Mutating a nanobody against a ribonuclease HI family protein

The target was a ribonuclease HI family protein from Planctomycetota: MRSSRPAFRADVGHVIIAHFDGSCDPNPGGRCAFGFVVRKDGRILHEGRGLAAPPGPGATNNVAEYTGCIRALEWLRYENRREPIVLRGDSELILKQIQGVYKVKSPLLAPLYWRVRELLPEFTALRLEWIPREQNADADRLASSAL

The starting binder was a 126-residue nanobody: QVQLVESGGGLVQAGGSLRLSCAVSGRTFSTLSFGWFRQAPGKEREFVAGISPLGGSTYVADSAKGRFTISRDNAKNSVYLQMDSLKPEDTALYYCAASDWITLRATYGTDFYDYWGQGTQVTVSS

Folding the sequences together gives this model.
């Protein structure tokens, strides 16, 4: 909101920027996939993608989005956990749940939420940012390619 | 448009204690990380202690470990710095600062804090 845009200016160019996304086709019930991309100084360090859930009752966009977030954090934990990280996604719901603004009532989402909570303390500096879907195209492409 | 107002500073004898308070208004308190910084005349502003919003994890600079404790009260929208075993070298202007970073576990500098109070003076006499 106010200074909510990250310190992704040239004068603070040592920050790791990661984007994640996930989708199911159809939603709900179909195949779910995730994608994420990690950048530093404009250069791609890593791209990840894969299946998030098989077709069935656990197959929702929210599950796929959480899976993308988790997979990005798991990669970042091994490679960049001591560097400042801005993690971006286009799901306001899951970002506000992770930030503690929204309660997690869904039994389907609760274990994914707690996995994120387990990972967060392993990072020295982490900022979560919501972005519009049109600004998340690379992560969306990666997720779509894994469907 | 986060507003931070520090209070609780003053003059105290070495070995004594003070509790600083930081009243926070204008936006959602529960999503912010907070830190206390201090600045002695002629010196750079330095990190003292920090607290994150999730679970209330805290970090204290080496110079203050075992003596200072940061805490937060979400119901009162307030952040506190309890300072015990005060020394003359703790004399400084103390600033409350707030950050949108959900985790800040190390002594990151002022660039990681988005909002600042005006400071409250702490003077420790020998």
């Amino acid at each position: 909101m106010r200074s909510s845009r990250p310190a992704f200016r040239a004068d603070v160019g040592h920050v790791i920027i990661a984007h994640f996304d996930g989708s199911c086709d159809p939603n709900p019930g179909g195949r779910c996939a995730f994608g994420f991309v990690v950048r530093k100084d404009g250069r791609i360090l890593h791209e990840g993608r894969g299946l998030a859930a098989p077709p069935g009752p656990g197959a929702t966009n929210n599950v796929a989005e959480y899976t993308g977030c988790i997979r990005a954090l798991e990669w970042l934990r091994y490679e960049n956990r001591r560097e400042p990280i801005v993690l971006r996604g286009d799901s306001e719901l899951i970002l506000k749940q992770i930030q503690g603004v929204y309660k997690v009532k869904s039994p389907l989402l609760a274990p994914l939420y707690w996995r994120v909570r387990e990972l967060l303390p392993e990072f020295t500096a982490l900022r979560l940012e919501w972005i519009p879907r049109e600004q998340n195209a690379d992560a969306d492409r990666l997720a779509s390619s894994a469907l | 448009q986060v507003q931070l107002v520090e209070s609780g500073g003053g003059l105290v004898q070495a070995g004594g204690s003070l509790r600083l308070s930081c009243a926070v208004s204008g936006r959602t308190f529960s999503t912010l990380s907070f830190g206390w910084f201090r600045q002695a005349p002629g010196k750079e502003r330095e990190f003292v202690a920090g607290i994150s919003p999730l679970g209330g994890s805290t970090y204290v600079a080496d110079s203050a470990k075992g003596r200072f404790t940061i805490s937060r009260d979400n119901a009162k929208n307030s952040v506190y710095l309890q300072m015990d075993s005060l020394k003359p070298e703790d004399t400084a202007l103390y600033y409350c600062a707030a950050s949108d970073w959900i985790t800040l576990r190390a002594t990151y500098g002022t660039d990681f804090y988005d909002y600042w109070g005006q400071g409250t003076q702490v003077t420790v006499s020998s």

The nanobody's CDR3 loop lay along the target strand from A125 to L128, hydrogen bonding to its backbone. It also reached the target's neighboring P84 to V86 segment, loop residue T124, and helical residues Q99 and P121. Numbering is sequential along each chain and follows no antibody scheme. All structures and outcomes here were computed, so experiments might show something different. Each design was compared with the parent sequence, the best found up to that point.

The first design carried R27W/I102R/Y115R. Binder I102 had packed against target Q99, L126 and L128, while Y115 grazed target R2 and R27 had no steady partner. The predicted interface was far worse than that of the parent sequence. No reliable pose emerged. A charge among the leucines may have been costly, but the three effects could not be separated.

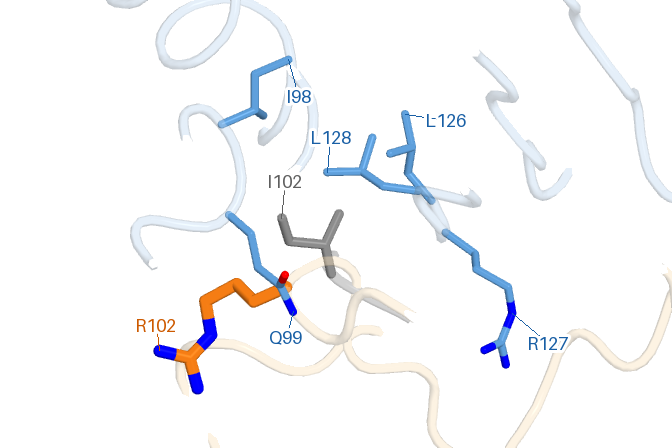
Binder mutation I102R, with the old side chain gray, the new one orange, and target residues including Q99, L126 and L128 blue. Only one of the repeated predictions is pictured each time, with dashes for its possible hydrogen bonds; the text follows the consensus of the predictions, so the two can differ.

I102D changed the same leucine-facing isoleucine alone. It was predicted to underperform the parent sequence by a wide margin. The binder could not be placed with confidence, suggesting that this hydrophobic patch could not compensate for stripping water from a charged group.

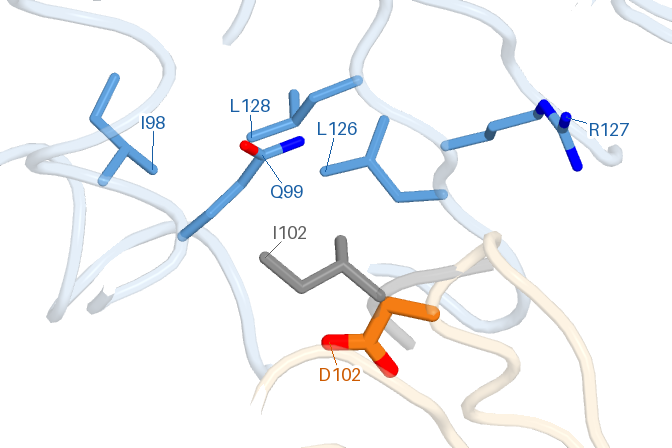
I102D laid onto the parent pose, near target Q99, L126 and L128.

D100T/Y108D/D111R altered three CDR3 residues. D100 had formed a salt bridge with target R127, Y108 had rested on target P84, T124 and A125, and D111 had no lasting contact. Modelled binding was stronger, and this became the parent sequence. In a shifted pose, T100 brushed target R127, R111 brushed target A10 and V12, and D108 lacked a steady partner. Binder D114 lost its own salt bridge to R127, while T103 gained packing on target F123 and F112 on target A125. The repositioning may have helped, but no single mutation could be credited.

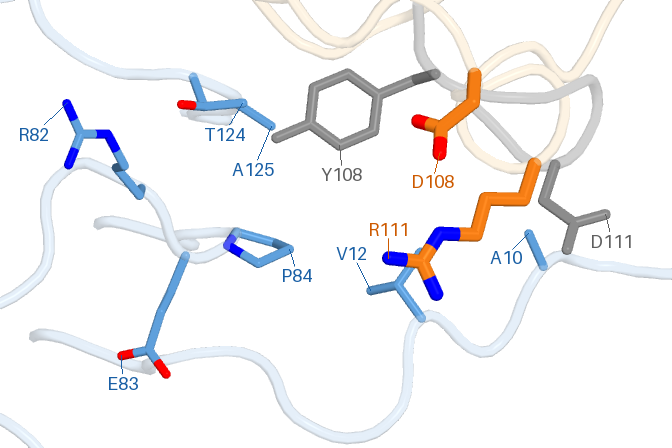
Y108D and D111R, with target A10, V12, P84, T124 and A125.

L104F enlarged a CDR3 leucine that lay against target A125. The prediction was a large loss of binding. With no dependable pose, there were no contacts to explain why phenylalanine fared poorly in this sequence.

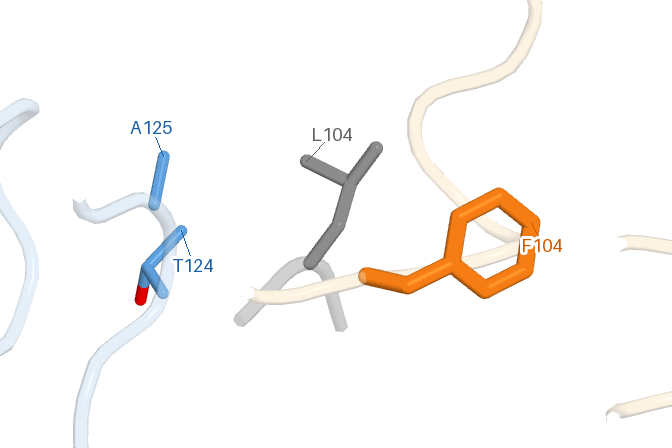
L104F beside target T124 and A125.

S57L replaced a CDR2 serine that had no consistent target contact. The computed interface was about equal to that of the parent sequence, which was retained. L57 packed on target P121 and binder I102 reached target L120, but binder T103 lost its hydrogen bond to the L120 backbone. These changes may have cancelled out.

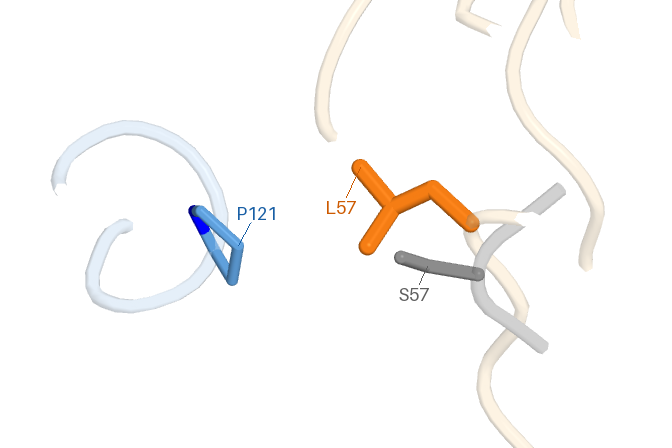
S57L beside target P121.

R105L removed a CDR3 arginine that hydrogen bonded to the backbone of target P121 and held target T124 through packing and a backbone bond. The design fell far behind the parent sequence in predicted binding and had no well-defined pose. Leucine's side chain cannot donate a hydrogen bond, so a polar anchor was probably lost.

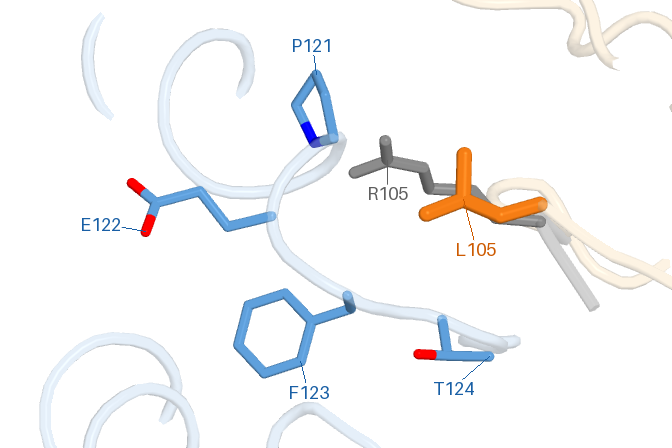
R105L with target P121 through T124.

T103I changed a CDR3 threonine that hydrogen bonded to the backbones of target L120 and L126 and packed on target F123. Predicted binding was stronger, and the mutation was kept. The pose shifted, with I103 preserving the L126 backbone bond and packing against both leucines, while binder R105 gained a bond to the backbone of target E122. Isoleucine branches like threonine but is nonpolar, which plausibly suited these neighbors.

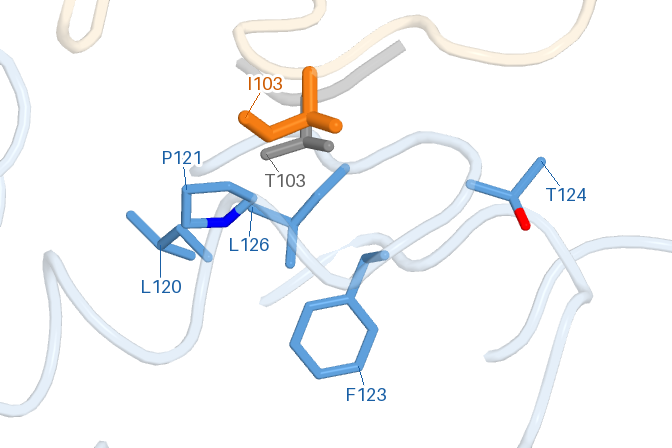
T103I among target L120, F123 and L126.

F112L trimmed a CDR3 phenylalanine that rested on target P84 and A125. The computed result was a gain in binding, giving a new parent sequence. L112 only skimmed target V12 and A125. However, binder Y59 now hydrogen bonded to the backbone of target P121, and binder V60 made backbone bonds with target R5 and A7. The benefit may therefore have been indirect, with the smaller side chain letting other regions settle together.

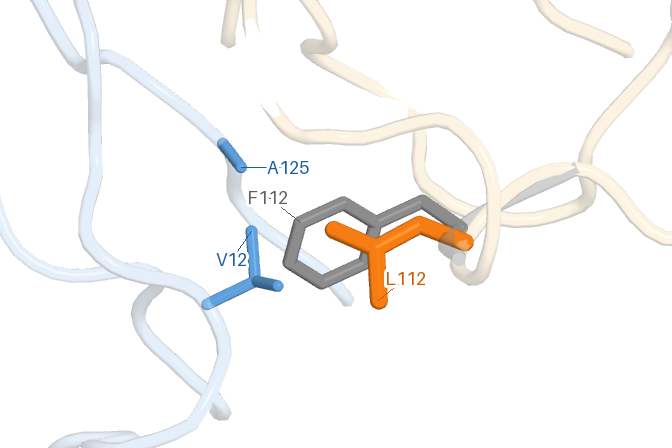
F112L near target V12 and A125, with the old binder laid onto the new pose.

I102M substituted the isoleucine that now packed on target L126 and L128. The modelled interface was worse than that of the parent sequence. M102 kept the backbone bond to L126 and touched target I98, Q99 and L128, but no longer packed on L126. Hydrophobicity alone seemed insufficient, with a compact, branched side chain fitting better than a long, flexible one.

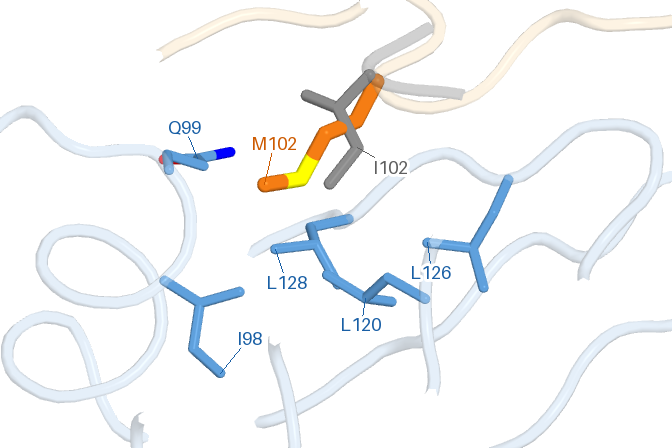
I102M with target I98, Q99, L126 and L128.

The next design carried L104F/R111D/D114F. In the parent sequence, L104 lightly touched target T124 and A125, R111 packed on target V12, and D114 had no steady partner. The design was predicted to underperform. F104 packed on target L120, P121 and L126, but D111 only grazed target F8 and V12, and F114 found no stable contact. The shifted pose cost binder F47, T58 and Y59 their contacts with target R5 and A7, and brought binder R105 near target R82. Those losses and the repulsion between arginines may have outweighed the new packing.

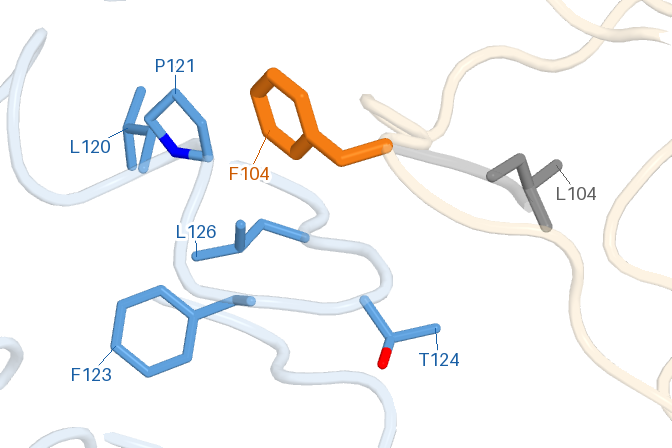
L104F near target L120, P121 and L126, with the old binder laid onto the new pose.

W101H/R105L/T107M also lay within CDR3. W101 had covered target P84, V86 and A125 to R127. R105 had linked the target's N-terminal segment with its E122 to T124 stretch, and T107 had engaged target A7 to R9. Expected binding was far weaker than for the parent sequence, and no convincing pose was found. Shrinking the aromatic ring and removing polar side chains could each have contributed.

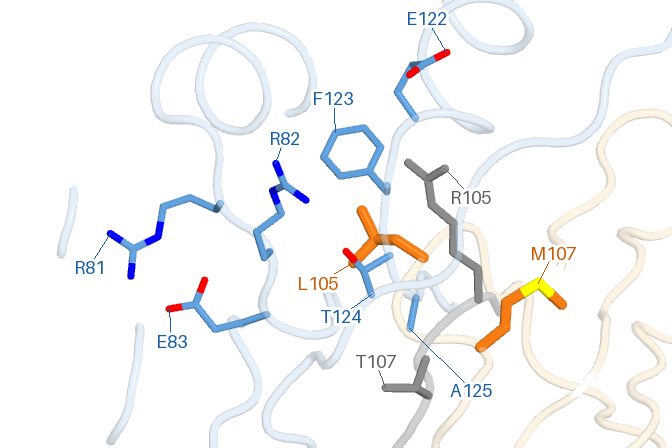
R105L and T107M laid onto the parent pose, near target R81 to E83 and E122 to A125.

D114F was then made alone, at a CDR3 aspartate with no steady target contact. The prediction was a large loss of binding. F114 packed on target A10 and V12, and binder W101 gained target I85, but the pose moved and binder F47, T58 and Y59 again lost their hold on target R5 and A7. The added packing apparently did not repay that disruption.

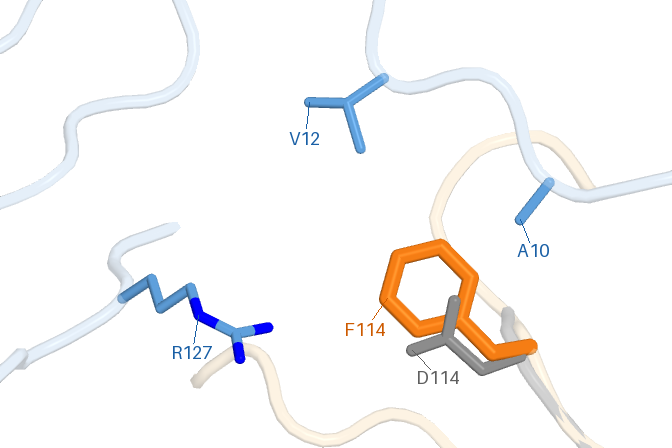
D114F with target A10, V12 and R127, the old binder laid onto the new pose.

L104F/D108Y/D114F combined both phenylalanines with the original tyrosine at 108. L104 had only brushed the target and D114 had been free, whereas D108 had formed a salt bridge with target R9 and hydrogen bonds to the backbone of target A10 to V12. The predicted interface was better, and this became the parent sequence. In a shifted pose, F104 packed on target L120, P121 and L126, Y108 on target P84 and T124, and F114 on target P6. Binder R111 gained contacts with target D11, although the same F47, T58 and Y59 contacts were lost. Each phenylalanine had been harmful alone, so the mutations seemed to depend on their context, perhaps with Y108 steadying a pose that accommodated both rings.

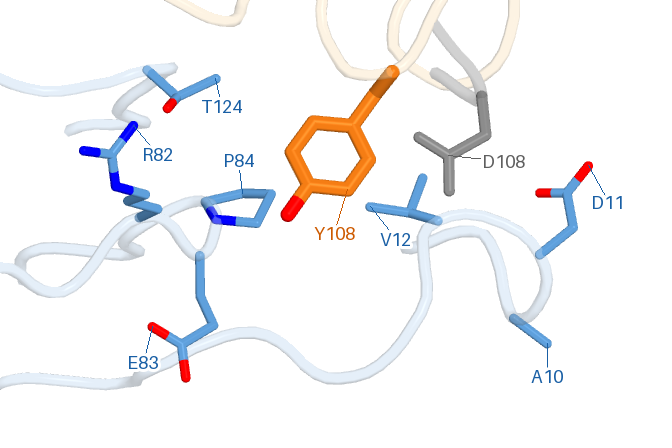
D108Y with target A10 to V12, P84 and T124.

L54Y/I103N/F114L spanned CDR2 and CDR3. L54 had packed on target Q99 and R117, I103 now only grazed target T124 and A125, and F114 lay on target P6. The design was computed to underperform the parent sequence severely. It gave no trustworthy pose, so added bulk at 54, polarity at 103 and the missing ring at 114 all remained possible causes.

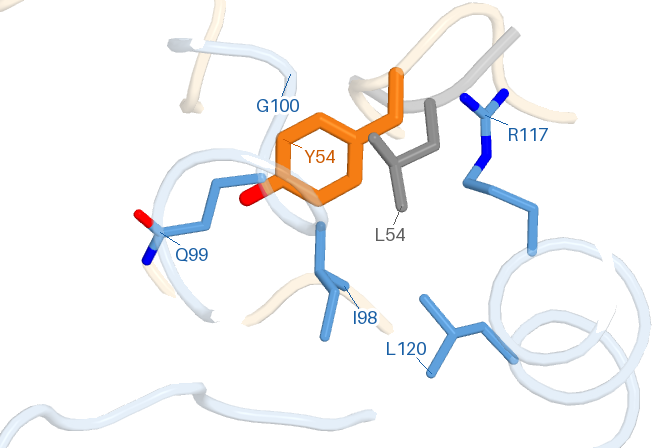
L54Y laid onto the parent pose, near target Q99, R117 and L120.

W101Y/F104N/Y108D changed three aromatic residues. W101 had spanned target F8, P84 to V86 and A125 to R127, F104 had covered target L120, P121 and L126, and Y108 had met target P84 and T124. Predicted binding was roughly equivalent, and the parent sequence stayed. In a shifted pose, Y101 retained most of the tryptophan's contacts, N104 hydrogen bonded to the backbones of target L120 and F123, and D108 disengaged. Binder L112 moved onto target P84, and L54 traded target R117 for L120 and P121. These new interactions may have offset the lost ones.

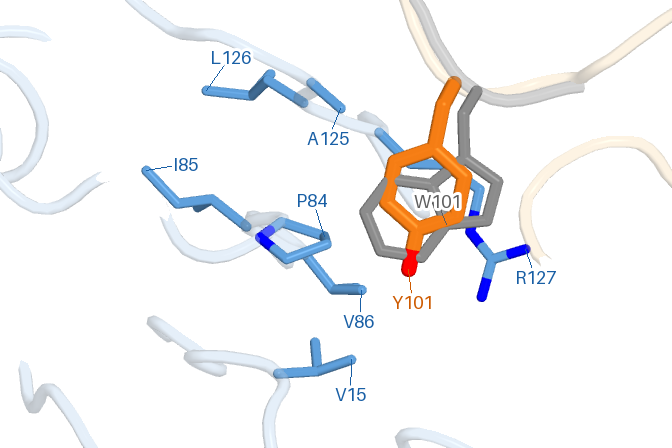
W101Y with target P84, V86 and A125 to R127.

The best design overall thus carried D100T/T103I/L104F/D111R/F112L/D114F. It had a confidently modelled interface and was predicted to bind far better than the starting nanobody.

Its sequence was: QVQLVESGGGLVQAGGSLRLSCAVSGRTFSTLSFGWFRQAPGKEREFVAGISPLGGSTYVADSAKGRFTISRDNAKNSVYLQMDSLKPEDTALYYCAASTWIIFRATYGTRLYFYWGQGTQVTVSS

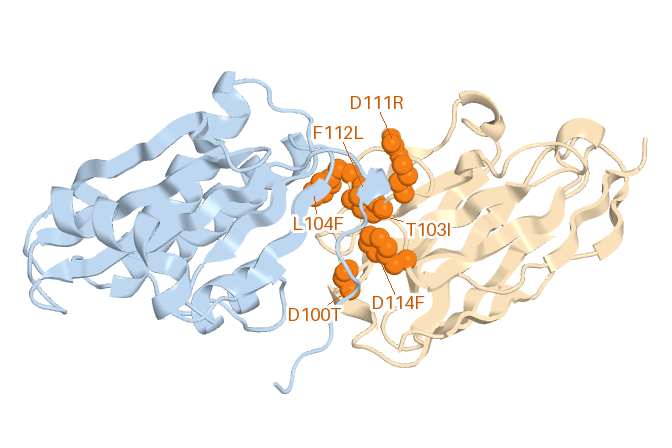
The final complex, with the target pale blue, the binder pale orange, and side chains that differ from the start shown as orange spheres.

Against this target, the predictions favored a CDR3 whose backbone paired with target T124 and L126. Along that loop they favored a large aromatic residue at 101 over the target strands, isoleucine at 102 beside target L128, and arginine at 105 to bond with the backbone near target P121. Isoleucine was preferred to threonine at 103, and leucine to phenylalanine at 112. Binder F104 on the target's L120, P121 and L126 patch, Y108 on target P84, R111 near target D11 and V12, and F114 on target P6 were supported only in combinations. The predictions argued against a charge or methionine at 102, leucine at 105, and phenylalanine introduced alone at 104 or 114.